User: How can a nanobody grip a site where greasy helical side chains lie among charges, beside a strand whose backbone can form hydrogen bonds? The target is a bacterial quinol monooxygenase.

Target sequence: MSDSKLYVIARVIASIDRIEETRELMVSLLEPTRRENGCIRYDLFQNRENPAEFTFIEEWQDQASLDAHLASPHIRDAIAKLPSLFVSGPVITLYDPVS

Starting nanobody: QVQLQESGGGLVAAGGSLRLSCAASGNTSGIYLTGWYRQAPGKERELVASITRSGGTNYADSVKGRFTISRDNAKNTVYLAMASLKPEDTAVYYCAAFTIRRGPSPGSVITLEYYWGQGTQVTVSS

Co-folded model of the target and the binder:
Amino acid sequence: MSDSKLYVIARVIASIDRIEETRELMVSLLEPTRRENGCIRYDLFQNRENPAEFTFIEEWQDQASLDAHLASPHIRDAIAKLPSLFVSGPVITLYDPVS
Amino acid sequence: QVQLQESGGGLVAAGGSLRLSCAASGNTSGIYLTGWYRQAPGKERELVASITRSGGTNYADSVKGRFTISRDNAKNTVYLAMASLKPEDTAVYYCAAFTIRRGPSPGSVITLEYYWGQGTQVTVSS
Repeated sequence: MSDSKLYVIARVIASIDRIEETRELMVSLLEPTRRENGCIRYDLFQNRENPAEFTFIEEWQDQASLDAHLASPHIRDAIAKLPSLFVSGPVITLYDPVS
Repeated sequence: QVQLQESGGGLVAAGGSLRLSCAASGNTSGIYLTGWYRQAPGKERELVASITRSGGTNYADSVKGRFTISRDNAKNTVYLAMASLKPEDTAVYYCAAFTIRRGPSPGSVITLEYYWGQGTQVTVSS
């Protein structure tokens, strides 16, 4: 429906005992996601002061592309694993650029 | 809100079978994925199996070939058929539903919400 690009920040906090397992899962999402139609940016960051916190910075061509991403097998599989890995999250927020 | 009720747990001998049920009520139209999880004493909760609204399934390696997840849309119920049970399958089994809810138009926030059942005990005797 919307033709505007979407800017997304997704943040998750892993359980302290699951940081490396969470990192591996999050890294595994990068290549499949970047190959999706409409994925402009999909970058993963780990908080320097809190290694349990991971943040994706994302840019999508339109709402349809983001919707397809959220329905994809790789995201579905990740969501099913979240209760075993995360203390909190995911928090997914859409942003408008201010410049 | 979604409410989940598990049933079908109990005591069974090794090699036996059980079928767990997870009945969903409330606002079930938003459920994106339903999963079965288990937690044995002193262990972390782990994914056992999941099923999406479209029927896609996923299984933990430890249960592949022995467990089957399925859904009855008319009853809003997800099942876990467990066969060839082993003592290491002993755990409390939990059902969870995951919903995707959008914020105010035009889609400014996407919220993933989790709803959990109370759990049902499965005990496999050796």

Advisor: It has to cover nonpolar surface while giving partners to the polar groups it shields from water. Every structure and binding outcome here comes from computation, not from experiment. Numbering is sequential along each chain, with no antibody scheme. Each trial mutates the nanobody and is compared with the parent sequence, the best design up to that point.

User: What does Thr52Gly do in CDR2?

Advisor: Thr52 rests against target Arg76. Removing its side chain is predicted to strengthen binding, and the mutation is kept. Glycine only grazes the arginine, and binder Tyr32 loses contact with it, but binder Leu33 now reaches target Ile79 and binder Asn58 packs against target Asp77. The extra room may let these neighbours settle against the helix.

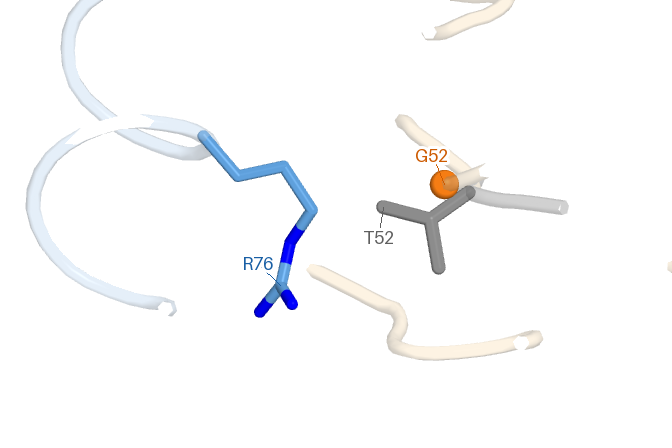
Thr52Gly beside target Arg76, with the old side chain gray, the new residue orange and the target's residues blue. Each close-up shows one of several predicted models, with close polar atoms joined by dashes; the text follows the consensus of the predictions, so the two can differ.

User: What about Gly56Leu/Val109Ile?

Advisor: Gly56 in CDR2 skims target Arg76, and Val109 in CDR3 skims target Ile92. The pair is predicted to weaken binding and is dropped. Leu56 meets target Pro73 and Ile109 meets target Thr93, while binder Asn58 trades packing for a hydrogen bond to target Asp77. Added contact need not help, though neither mutation can be blamed alone.

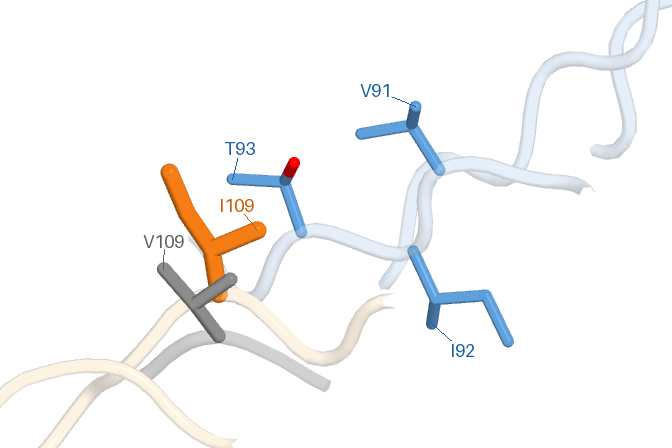
Val109Ile beside target Val91, Ile92 and Thr93.

User: How does Leu33Val fare in CDR1?

Advisor: Leu33 lies against target Arg76, Ile79 and Ala80. Valine is predicted to destabilize the complex greatly, so leucine stays. No reliable binding arrangement emerges, leaving no contacts to read. Plausibly the shorter side chain, branched close to the backbone, cannot reach across this helical patch.

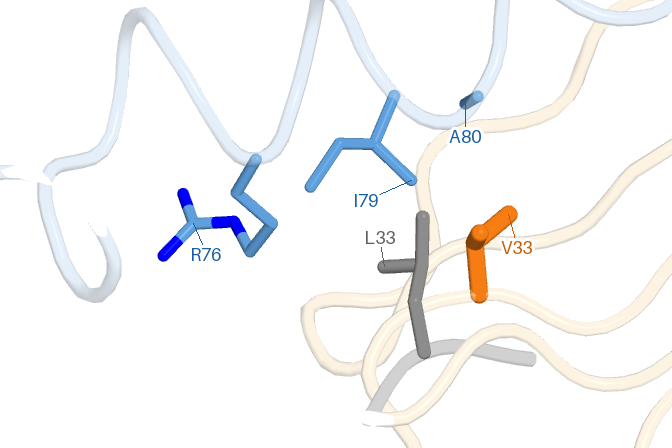
Leu33Val with target Arg76, Ile79 and Ala80.

User: And Ile110Asn in CDR3?

Advisor: Ile110 makes a backbone hydrogen bond with target Ile92 and packs against target Ile92 and Leu94. This mutation is predicted to weaken binding and is not kept. Asparagine retains the backbone bond but loses the packing, and binder Ser108 loses its backbone bond to target Leu94. New contacts from binder Val109 and Tyr114 apparently cannot offset a polar amide facing greasy side chains.

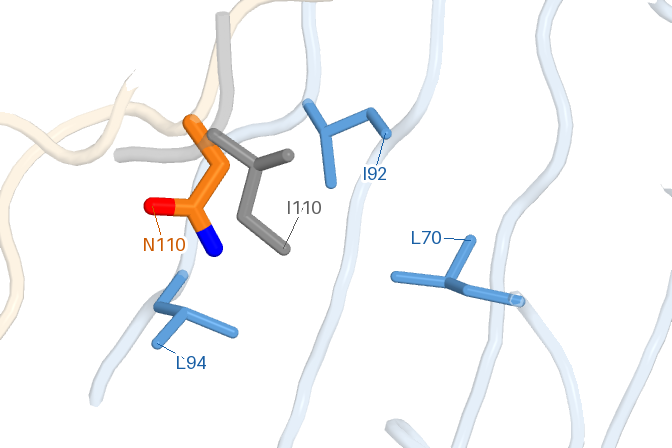
Ile110Asn with target Leu70, Ile92 and Leu94.

User: What happens with Gly56Ala/Ile110Glu?

Advisor: Gly56 lightly brushes target Arg76, while Ile110 covers target Ile92 and Leu94. Together the mutations are predicted to destabilize the complex severely, and the parent sequence stands. The variant has no dependable placement on the target. Burying a carboxylate among nonpolar groups is a likely cost, but alanine may contribute too.

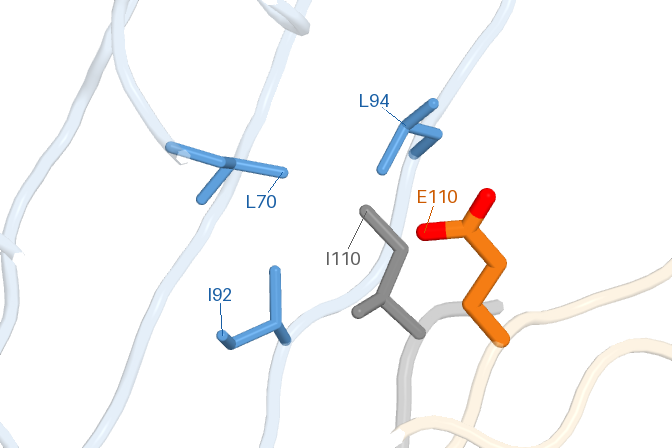
Ile110Glu near target Leu70, Ile92 and Leu94, with the variant laid onto the earlier design's pose.

User: What does Tyr32Phe do in CDR1?

Advisor: Tyr32 hydrogen-bonds to the backbone of target Leu70 and packs against target Leu70 and Ile79. Deleting its hydroxyl is predicted to weaken binding sharply, so tyrosine remains. Phenylalanine keeps the packing but cannot make that bond. Elsewhere, binder Tyr37 leaves target Pro83, and binder Leu112 gains a backbone bond to target Pro90. The hydroxyl probably helps fix the nanobody's position.

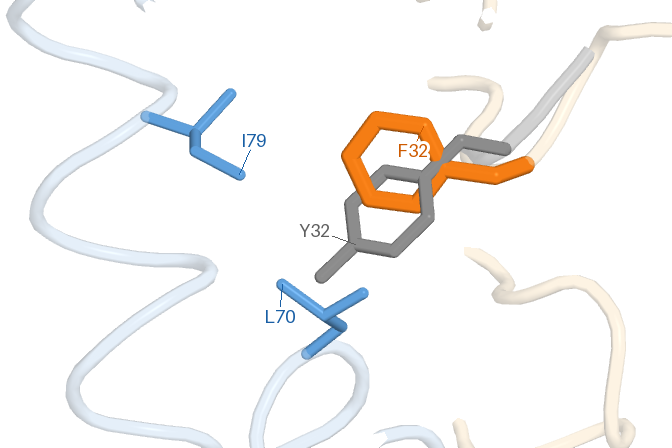
Tyr32Phe beside target Leu70 and Ile79, with the old binder laid onto the new pose.

User: How about Leu33Met/Ile110Phe?

Advisor: Leu33 touches target Arg76, Ile79 and Ala80, and Ile110 holds the strand at target Ile92 and Leu94. The combination is predicted to destabilize the complex and is set aside. Methionine keeps leucine's partners. Phenylalanine touches target Leu66, Leu70 and Ile92, but gives up target Leu94 and the backbone bond. Its ring may disturb strand pairing, although this trial does not isolate it.

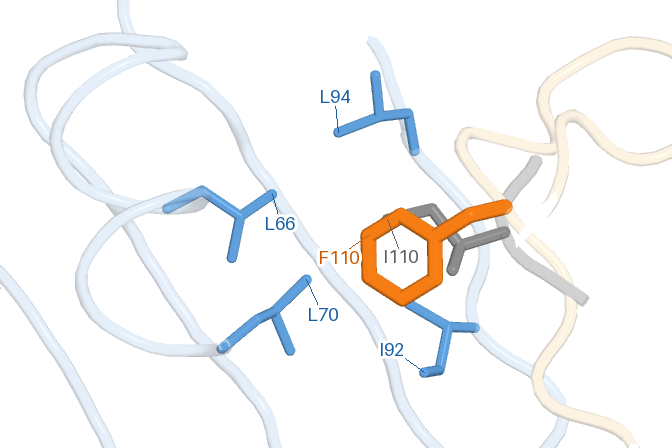
Ile110Phe among target Leu66, Leu70, Ile92 and Leu94.

User: What comes of Gly52Ser?

Advisor: Gly52 makes only glancing contact with target Arg76. Serine is predicted to weaken binding, so glycine is retained. Ser52 presses against the arginine, as threonine does, and binder Asn58 stops packing against target Asp77. Both comparisons suggest that even a small side chain here hinders the neighbouring fit.

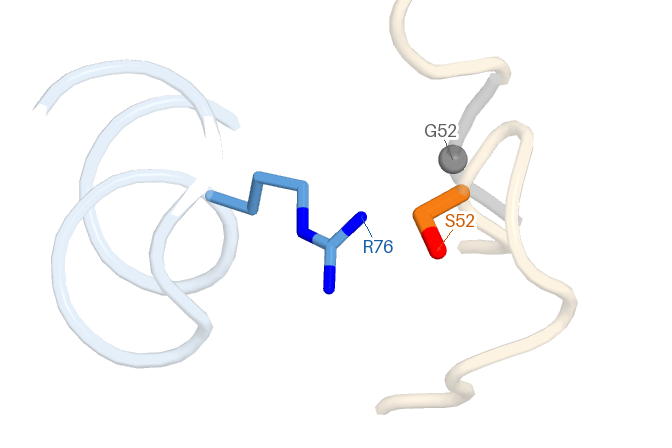
Gly52Ser next to target Arg76.

User: And Gly56Arg?

Advisor: Gly56 sits at the fringe of target Arg76. Arginine here is predicted to destabilize the complex and is discarded. It only grazes target Pro73 and Arg76, and binder Asn58 again loses its packing with target Asp77. A positive charge near the target's arginine may bring repulsion with little in return.

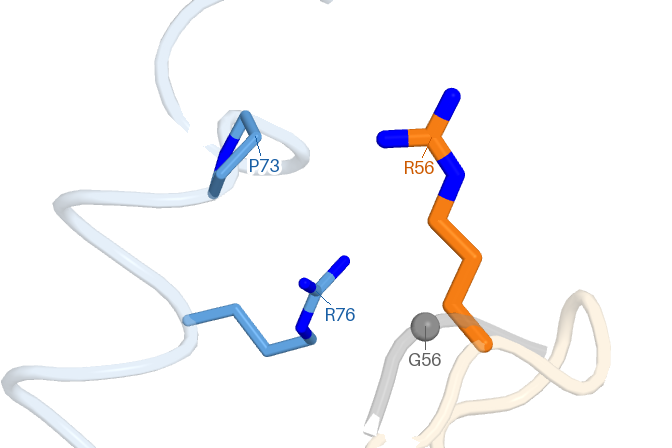
Gly56Arg near target Pro73 and Arg76.

User: What is the effect of Leu33Phe?

Advisor: Leu33 spans target Arg76, Ile79 and Ala80. Phenylalanine is predicted to weaken binding drastically, leaving the parent sequence in place. There is no trustworthy pose to inspect. With smaller valine and larger phenylalanine both strongly disfavored, shape seems to matter here beyond hydrophobicity.

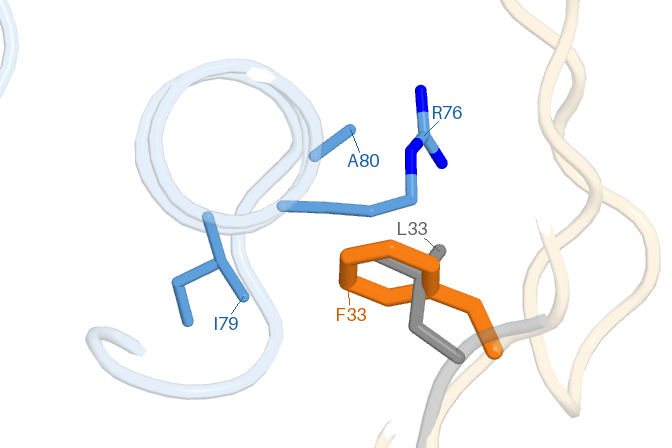
Leu33Phe with target Arg76, Ile79 and Ala80.

User: How does Leu112Ile turn out in CDR3?

Advisor: Leu112 touches target Ile79 on the helix and target Pro90 in a loop. Its isomer is predicted to stabilize the complex and joins the parent sequence. Isoleucine has the same partners, so the contacts do not explain the gain. Branching nearer the backbone might suit the local conformation.

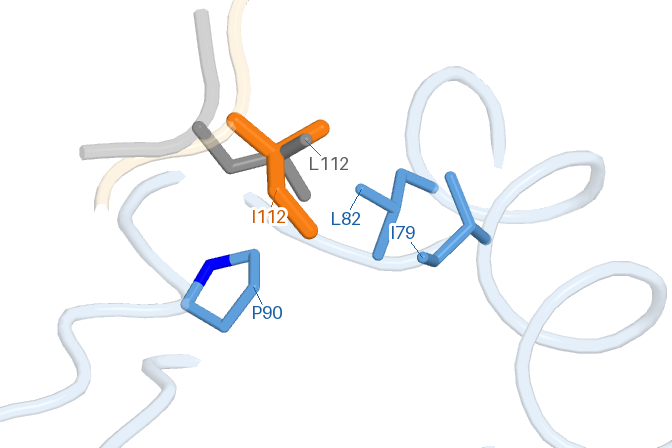
Leu112Ile beside target Ile79, Leu82 and Pro90.

User: What about Tyr32Phe/Tyr114Phe?

Advisor: Tyr32 bonds to the backbone of target Leu70 and contacts target Leu70 and Ile79, while Tyr114 in CDR3 rests on target Pro83. Removing both hydroxyls is predicted to destabilize the complex greatly, and both tyrosines stay. Phe114 keeps its contact, but Phe32 retains only target Ile79. Binder Arg102 also loses its salt bridge to target Asp67, and binder Ile110 its packing with target Ile92. Given its effect alone, Tyr32Phe is the likelier cause.

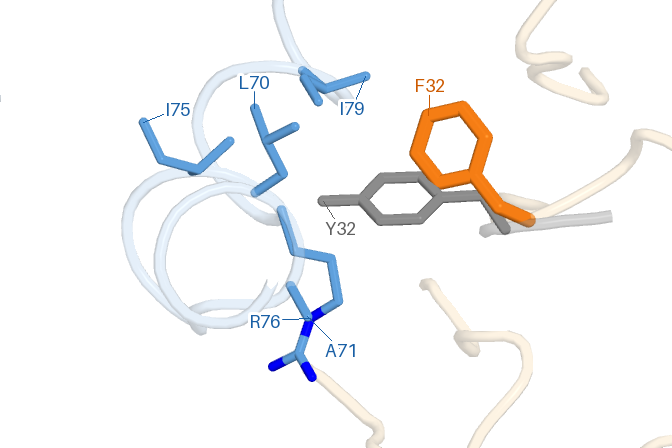
Tyr32Phe with target Leu70, Ala71, Ile75, Arg76 and Ile79.

User: And Tyr32Arg/Leu33Met?

Advisor: Between them, Tyr32 and Leu33 cover target Leu70, Arg76, Ile79 and Ala80. Replacing both is predicted to weaken binding, and neither mutation is kept. Arg32 scarcely reaches target Leu70 and Ala71 and lacks tyrosine's hydrogen bond, while Met33 loses target Ile79. Binder Phe98 gains contact with target Arg76, and binder Tyr114 bonds to the backbone of target Ile79. Such adjustments may explain why the penalty is milder than for Tyr32Phe.

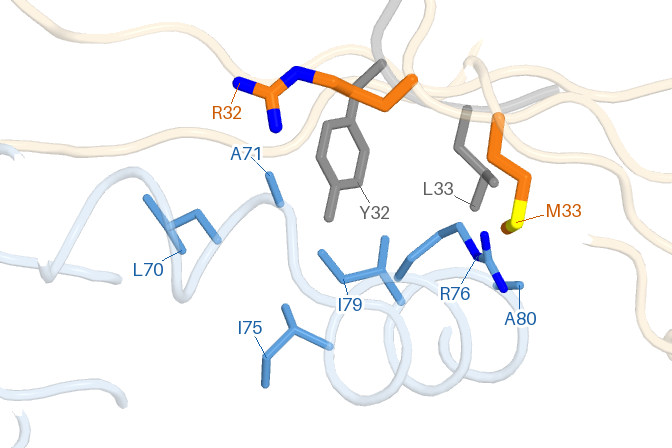
Tyr32Arg/Leu33Met facing target Leu70, Ala71, Ile75, Arg76, Ile79 and Ala80.

User: What does Ser50Ile/Ser54Asp do in CDR2?

Advisor: Ser50 just brushes target Ala80, and Ser54 has no consistent partner. The pair is predicted to strengthen binding, and both mutations are carried forward. Ile50 packs against target Asp77 and Ala80, and Asp54 forms a salt bridge with target Arg76. Binder Asn58 gains a hydrogen bond to target Asp77, though binder Leu33 loses target Ile79. Filling space and matching charge could both help, but their shares cannot be separated.

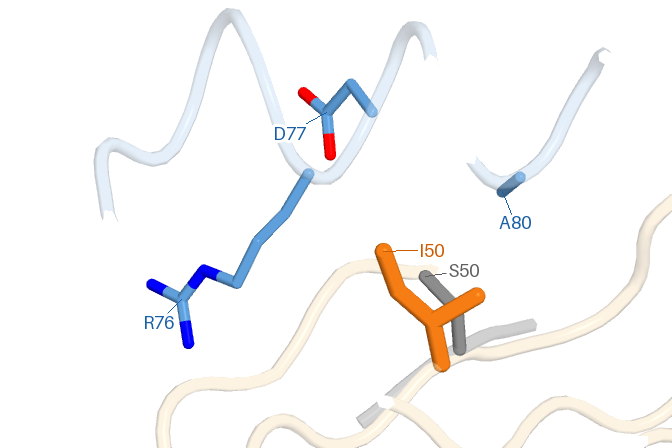
Ser50Ile beside target Arg76, Asp77 and Ala80.

User: How does Val109Thr compare?

Advisor: Val109 lightly touches target Val91, Ile92 and Thr93. Predicted binding is essentially unchanged, so valine stays. Threonine skims target Ile92 and Thr93, and binder Leu33 regains target Ile79. A side chain so loosely engaged can probably accept a hydroxyl at little cost.

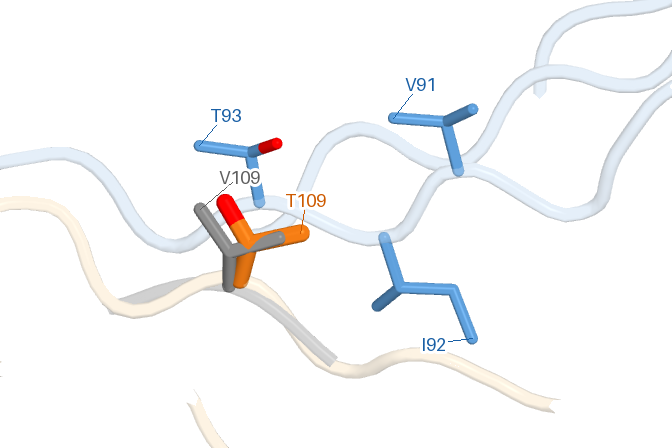
Val109Thr alongside target Val91, Ile92 and Thr93.

User: What about Asn58Ser in CDR2?

Advisor: Asn58 hydrogen-bonds to target Asp77. The complex is predicted to be about as stable with serine, and the parent sequence is retained. Ser58 bonds to the same aspartate, suggesting that either donor serves.

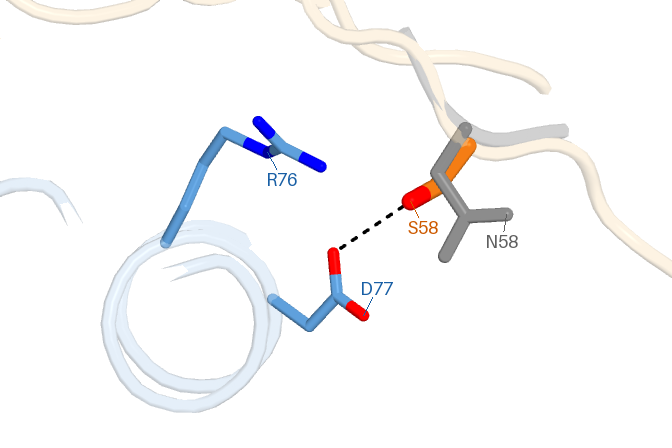
Asn58Ser near target Arg76 and Asp77.

User: And Pro104Thr/Thr111Ile in CDR3?

Advisor: Pro104 has no lasting contact with the target, and Thr111 only grazes target Pro90. The mutations are predicted to leave binding much the same and are not adopted. Neither new residue engages the target steadily, which probably explains the indifference.

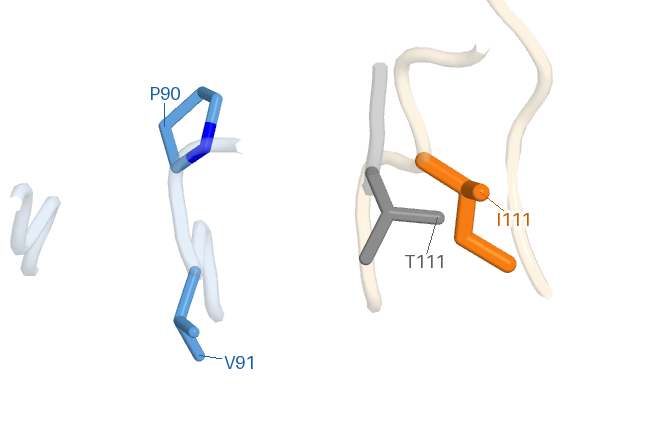
Thr111Ile near target Pro90 and Val91.

User: Which design comes out best overall?

Advisor: The nanobody carrying Ser50Ile/Thr52Gly/Ser54Asp/Leu112Ile. Together these mutations are predicted to strengthen binding greatly over the start, with a confidently modelled interface.

Its sequence: QVQLQESGGGLVAAGGSLRLSCAASGNTSGIYLTGWYRQAPGKERELVAIIGRDGGTNYADSVKGRFTISRDNAKNTVYLAMASLKPEDTAVYYCAAFTIRRGPSPGSVITIEYYWGQGTQVTVSS

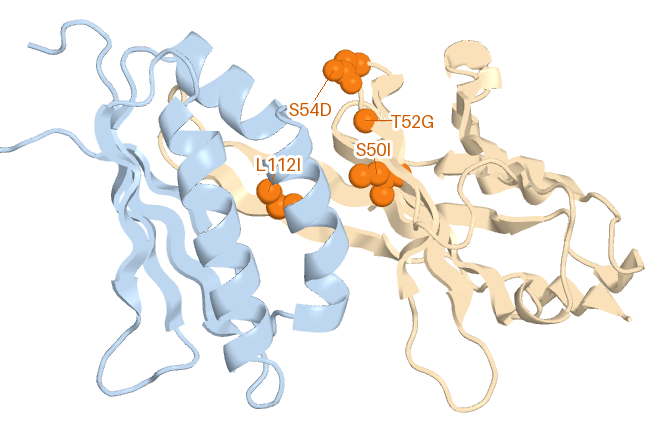
The whole final complex, with the target pale blue, the binder pale orange and side chains that differ from the start as orange spheres.

User: What does this target want from a binder?

Advisor: Against the helical face, the predictions favor binder Tyr32, whose hydroxyl reaches the backbone of target Leu70, and leucine at binder position 33. In CDR2 they favor glycine at 52, a hydrogen-bond donor at 58, and the pairing of nonpolar Ile50 over target Ala80 with acidic Asp54 opposite target Arg76.

In CDR3 they favor isoleucines at 110 and 112, with binder Ser108 and Ile110 making backbone bonds to the target's strand. Binder Phe98, Tyr114 and Trp116 surround target Pro83, and binder Glu44 and Arg102 form salt bridges with target Arg18 and Asp67 respectively, although no trial isolates these contributions. Binder positions 104, 109 and 111 appear more forgiving.

The predictions disfavor removing the binder's Tyr32 hydroxyl, placing valine or phenylalanine at 33, restoring a side chain at 52, adding arginine at 56, or making 110 polar.